Engineer: The site on this WYL domain-containing protein from Methanobacterium mixes lysines and arginines with glutamates and a few greasy side chains. How does a small helical binder meet all that on one face?

The target sequence: MKNVICSAIQSKKMIKFNYEDSARVAEPYCYGESKTGNEFLRAFQVKGKSKSGKPVGWKLFRASKIKSVAVTDKYFVIGHHYSKEPVIKNSHCCIKL

The starting binder, 69 residues long: MNPVEEVARRVGGEGGDAADLYREGLLEDVQTLLQAMLAERPPYSAENRAAIRRALREVEREIERQRRQ

Here is the predicted structure of the unmutated complex.
Amino acid sequence: MKNVICSAIQSKKMIKFNYEDSARVAEPYCYGESKTGNEFLRAFQVKGKSKSGKPVGWKLFRASKIKSVAVTDKYFVIGHHYSKEPVIKNSHCCIKL
Amino acid sequence: MNPVEEVARRVGGEGGDAADLYREGLLEDVQTLLQAMLAERPPYSAENRAAIRRALREVEREIERQRRQ
Repeated sequence: MKNVICSAIQSKKMIKFNYEDSARVAEPYCYGESKTGNEFLRAFQVKGKSKSGKPVGWKLFRASKIKSVAVTDKYFVIGHHYSKEPVIKNSHCCIKL
Repeated sequence: MNPVEEVARRVGGEGGDAADLYREGLLEDVQTLLQAMLAERPPYSAENRAAIRRALREVEREIERQRRQ
């Protein structure tokens, strides 16, 4: 999974995946670990369900709950006021501005 | 409603992330996120900051309680 997500981050391509039994499409920005060793993906969700917010917007996804991840052919442009994710302390890959 | 869920209701976005982490028991990660929310510029409203502080106190109490067990 890390190689797929990092490839999409580096190429600025949208990903699709299942999360909590629902399909999501998102712009991946940063993938890494918290201080407790949990892995997270910081992404801007463009399509899909959201339990605690609007279906479009920034979301912190727990990597262990991401299933069936695939890189799409759709590119995205950086433009959503991306800021560093405070929970991700040790990045594996993050978007370069 | 617990204080973390109240933050989710008021703030959405980052508040929703905090509630998600809290439901999974990732208390130190919740703490990190709530602290960062209080440091946001421009700041959240006074009412939302108060809700975030209440949530942070609850999470810190729970972390301390678990460390003593």

Analyst: It has to bring complementary groups within reach without crowding like charges or burying unpaired ones. Every structure and effect on binding here is a computed prediction, with nothing measured. The binder's second helix lies by target R42, K59, R62 and K65, and its third by S34, T36, N38, F40, P86 and V87. Each trial is compared with the template, the best design so far.

Engineer: What does D29F do, in the binder's third helix?

Analyst: It is predicted to be very harmful. D29 hydrogen-bonds to target S34, T36 and N38 while resting against F40 and V87. With phenylalanine, no reliable binding arrangement emerges. A ring cannot replace those hydrogen bonds, and may be too bulky as well.

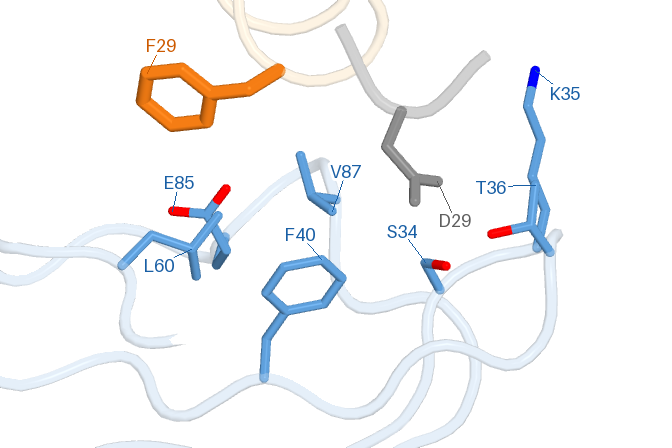
D29F overlaid on the earlier pose near target S34, T36 and F40, with the old side chain gray, the new one orange and target residues blue. Throughout, dashed lines are the polar contacts of just the one model drawn; the text follows the consensus of the predictions, so the two can differ.

Engineer: And E24K, in the second helix?

Analyst: This is also predicted to be strongly harmful. Binder E24 forms salt bridges with target R62 and K65, whereas the lysine variant has no dependable pose. Facing two positive groups with a third probably outweighs any attraction to the target's nearby E20.

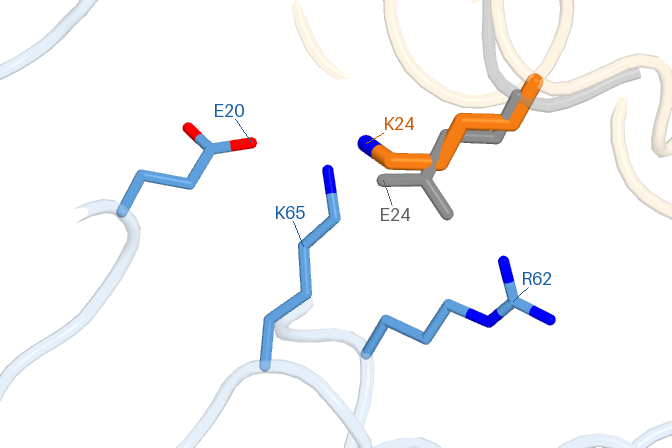
E24K beside target E20, R62 and K65.

Engineer: What about E24D?

Analyst: That substitution is predicted to be helpful. Aspartate keeps both salt bridges, to target R62 and K65, but no longer sits close to the target's E20. Being one carbon shorter seems to preserve the attraction while easing the repulsion. D24 enters the template.

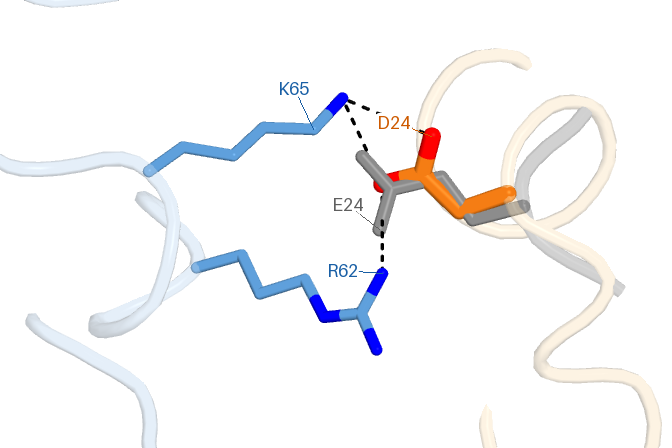
E24D with target R62 and K65.

Engineer: How do E14R, G16E, D20E and L26E fare together?

Analyst: They are predicted to be helpful, and all four carry forward. Binder R14 gains a salt bridge to target E85, though it lies near R42, while E16 makes no lasting contact. Where D20 paired only with target K59, the binder's E20 also reaches K65 and both touches and hydrogen-bonds to Y19, despite approaching the target's own E20. In the loop between the helices, L26 lay against target N38, F40 and R62; E26 hydrogen-bonds to N38 and pairs with R62. This trial cannot divide the credit.

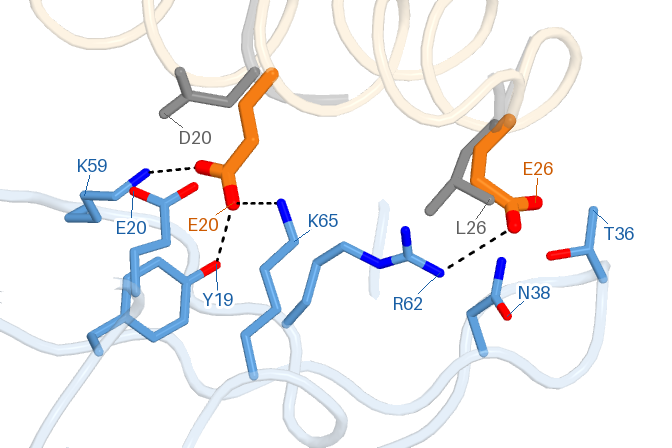
D20E and L26E among target Y19, N38, K59, R62 and K65.

Engineer: Next come L21Q, E28Y, D29Q and L33R.

Analyst: The set is predicted to be severely harmful, leaving no trustworthy pose. In the template, binder L21 rests on target F40 and R62, and L33 on V87, so two greasy contacts turn polar. D29's hydrogen-bonding carboxylate becomes a longer amide, while E28 only grazes the target. Any of these could contribute.

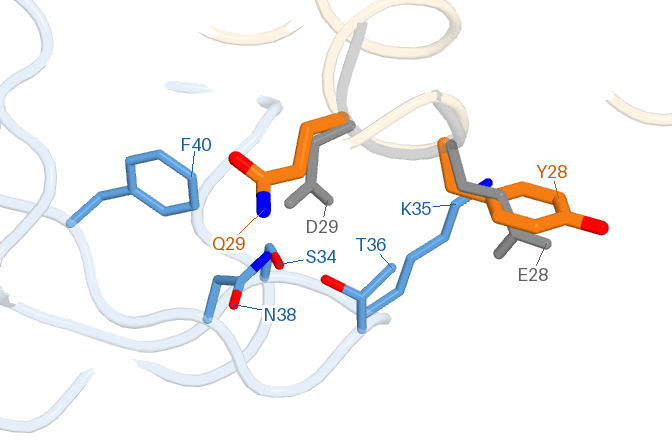
D29Q and E28Y overlaid on the earlier pose near target S34, K35, T36 and N38.

Engineer: What happens with R14Y and D17E, both in the second helix?

Analyst: The pair is predicted to be very harmful. Binder Y14 touches target P86 but gives up the salt bridge to E85. D17 paired with target K59 and hydrogen-bonded to the L60 backbone; E17 still touches L60, but loses that bond and pairs with R42 instead. The binder's E20 loses K59 too. The longer acid may fit poorly, though the tyrosine could share the blame.

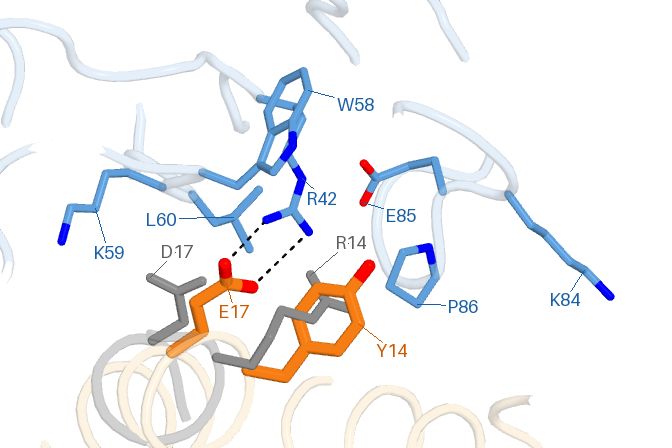
D17E and R14Y near target R42, K59, L60, E85 and P86.

Engineer: Suppose we take R14K, D17P, L21D and L33R.

Analyst: Together they are predicted to be highly harmful, and no convincing complex forms. Lysine keeps the charge at binder position 14, but proline removes D17's carboxylate and may distort the helix. The other substitutions put charges where leucines met target F40 and V87. The individual costs remain unknown.

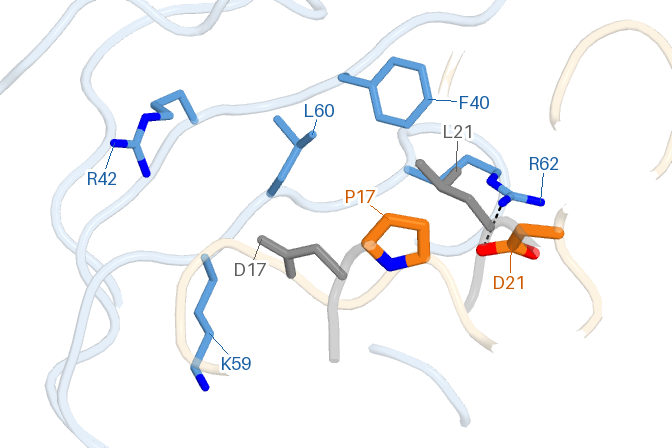
L21D and D17P near target F40, R42, K59, L60 and R62.

Engineer: And S45P, in a binder loop?

Analyst: It is predicted to be harmless, with essentially no change. Neither serine nor proline keeps any contact with the target, and the loop apparently accepts the stiffer residue. The template retains S45.

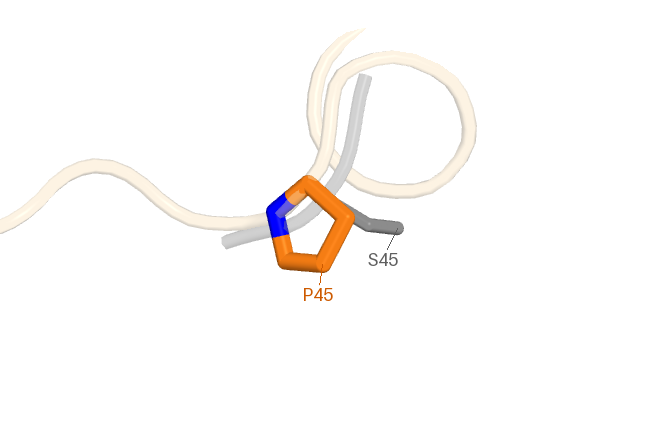
S45P, with no target residue close enough to draw.

Engineer: What does E20D do on the binder?

Analyst: On its own it is predicted to be very harmful. Aspartate pairs with target K51 and K59, but loses the K65 salt bridge and both interactions with Y19. Binder L21 and D24 also stop pressing against target R62. Glutamate's extra carbon seems to supply the necessary reach, which suggests that D20E contributed to the earlier gain.

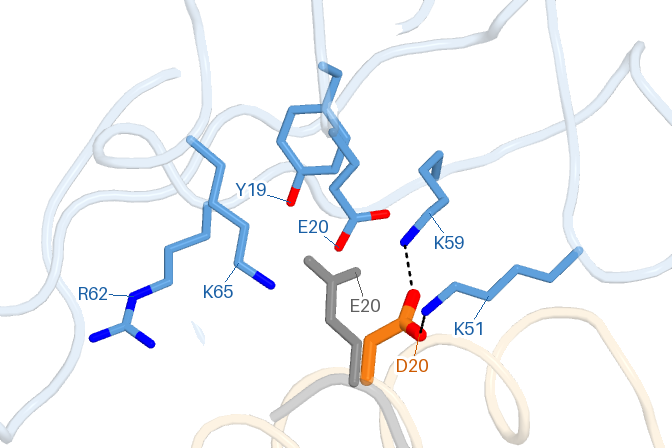
Binder E20D among target Y19, K51, K59 and K65.

Engineer: How about R14V, E20R, E28R and A36S?

Analyst: This combination is predicted to be strongly harmful, with no reliable pose. Arginine at binder position 20 replaces an acid that paired with target K59 and K65, a plausible source of repulsion. But R14's bridge to target E85 goes too, E28 reverses charge, and A36, beside target P86, becomes polar, so the cause is not isolated.

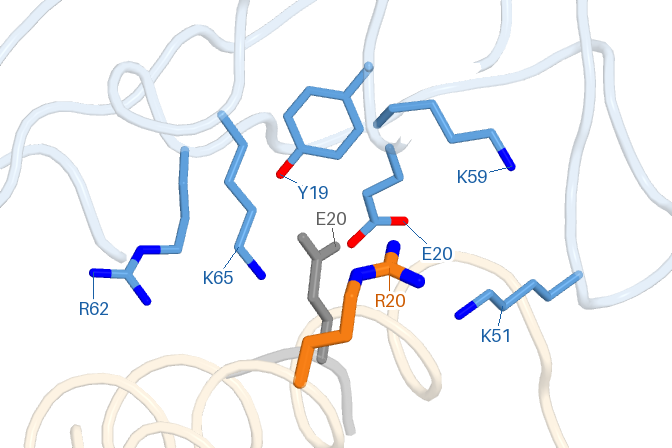
Binder E20R near target Y19, E20, K59 and K65.

Engineer: Where do D24W and E26N leave us?

Analyst: They are predicted to be very harmful. Binder W24 leans on target K65 but cannot make D24's salt bridges to R62 and K65. N26 only brushes target N38, F40 and R62, where E26 had a hydrogen bond and a salt bridge. R62 thus loses both acidic partners, and the ring's contact apparently does not compensate.

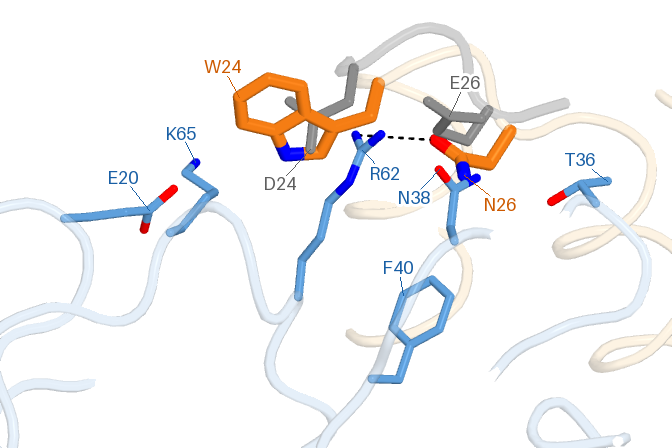
D24W and E26N near target N38, F40, R62 and K65.

Engineer: Now D17S, E20D, T32A and A36S.

Analyst: These are predicted to be harmful, and the binder shifts. Its S17 keeps the hydrogen bond to the target's L60 backbone but loses the K59 salt bridge. D20 loses target Y19, K59 and K65 while staying near the target's E20. A32 makes less contact with target V87 than T32 did, and S36 still touches P86. The drop is milder than for E20D alone, perhaps because binder R9 and R14 find new backbone hydrogen bonds to target K54 and W58.

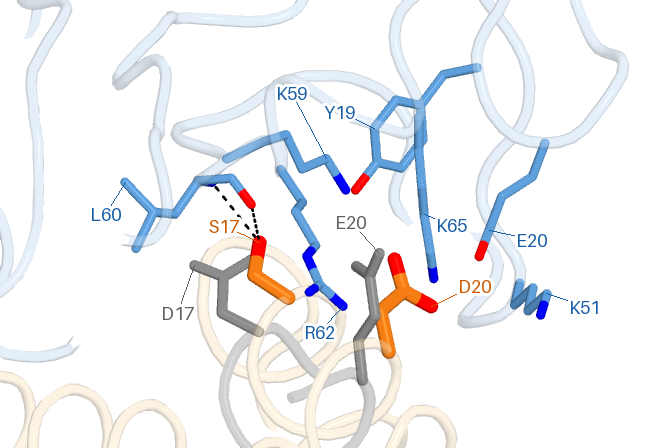
Binder E20D and D17S near target Y19, E20, K59, L60 and K65.

Engineer: What is the effect of E26V with V30L?

Analyst: The pair is predicted to be helpful, and both join the template. Binder V26 stays against target R62 but gives up the salt bridge and the hydrogen bond to N38. Neither valine nor leucine at position 30 has a persistent target contact. Elsewhere, binder R14 settles against target R42, and D17 adds a salt bridge to it. A subtle change in seating might be responsible, but the local contacts do not explain the gain.

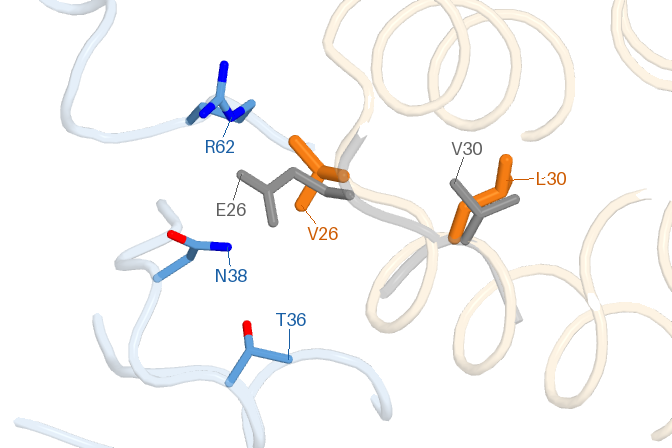
E26V and V30L near target T36, N38 and R62.

Engineer: Consider D17E, E20K, D24E and E28V.

Analyst: They are predicted to be severely harmful. Binder E17 keeps target R42, but loses K59 and the L60 backbone bond and approaches the negative E85. K20 holds none of the glutamate's contacts. E24 keeps its salt bridges but is again close to the target's E20, while V28 touches T36 as E28 did. The loss probably comes from the three substitutions in the second helix.

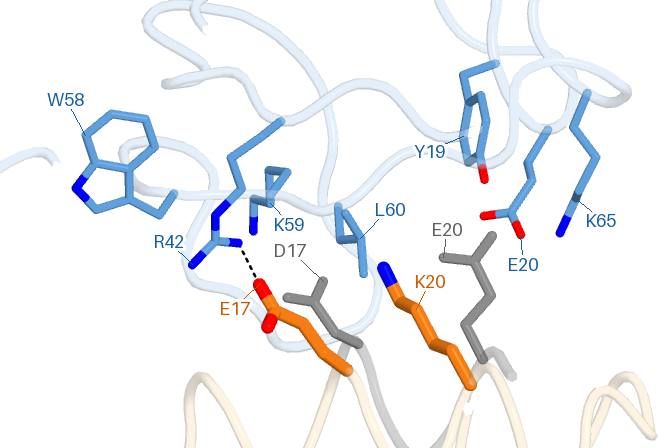
Binder D17E and E20K near target Y19, R42, K59, L60 and K65.

Engineer: And E16G with E20F?

Analyst: That pairing is predicted to be very harmful, and the pose moves. Glycine loses binder E16's contact with target K51 and may loosen the helix. F20 lies against target Y19, R62 and K65, but offers no salt bridges or side-chain hydrogen bond. Covering this patch seems a poor replacement for pairing its charges.

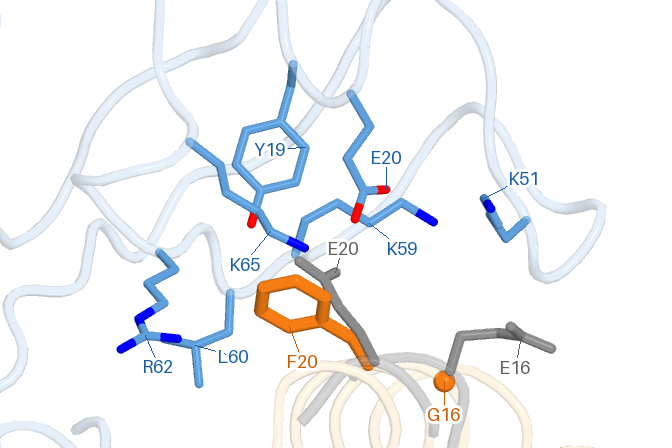
Binder E20F and E16G near target Y19, K51, R62 and K65.

Engineer: What comes of E20I, L21M, D24E and E28S?

Analyst: The group is predicted to be strongly harmful. Binder I20 touches target E20 and K65, without the old salt bridges or the bond to Y19. M21 keeps target F40 but exchanges R62 for L60. E24 retains both salt bridges, and S28 gains a hydrogen bond to target K35. Losing the acid at position 20 is a likely cause, though not a proven one.

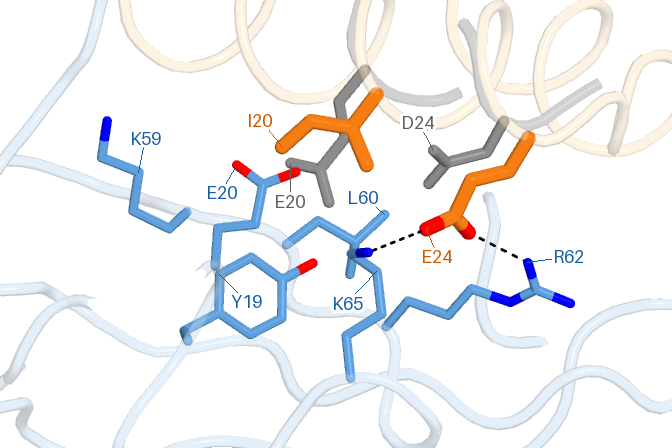
Binder E20I and D24E near target Y19, E20, K59, R62 and K65.

Engineer: How do D17T, E20Q, V26I and Q31N turn out?

Analyst: They are predicted to be very harmful, and the binder adopts a different pose. Its T17 and Q20 keep no stable contacts, where the acids engaged target R42, K59, L60, Y19 and K65. I26 touches target N38 as well as R62, and N31 loses Q31's faint contact with K35. Neutralizing both acids plausibly releases the second helix.

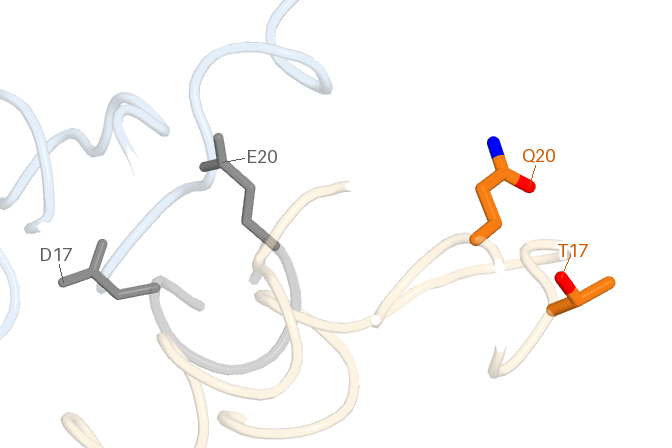
Binder E20Q and D17T, with the old binder overlaid on the new pose and no target residue close enough to draw.

Engineer: Which design is best overall?

Analyst: The template carrying E14R, G16E, D20E, E24D, L26V and V30L. It is predicted to bind far better than the start, with a confidently modelled interface.

Its sequence: MNPVEEVARRVGGRGEDAAELYRDGVLEDLQTLLQAMLAERPPYSAENRAAIRRALREVEREIERQRRQ

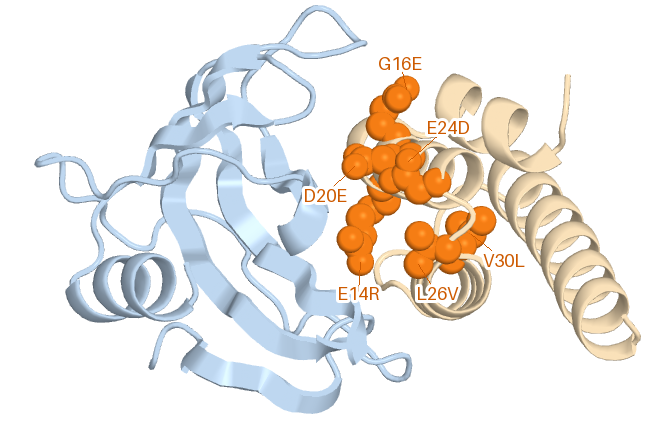
The final complex, with the target pale blue, the binder pale orange and side chains that differ from the start as orange spheres.

Engineer: So what does this target want from a binder?

Analyst: The predictions favor three acids of particular lengths along the second helix. D17 meets target R42, K59 and the L60 backbone; the binder's longer E20 reaches Y19, K59 and K65; and the short D24 pairs with R62 and K65 while avoiding the target's E20. In the third helix, they favor D29 for its hydrogen bonds to target S34, T36 and N38.

Around these, the favored design sets L21 against target F40 and R62, V26 against R62, T32 and L33 against V87, and A36 against P86, with R14 pairing with E85. Those choices and D17 are less certain, since none is varied alone.

The predictions argue most directly against a bulky ring at binder position 29, a positive charge at 24 and a shortened acid at 20. Combined substitutions also caution against removing the acids at 17 and 20, or making L21 and L33 polar.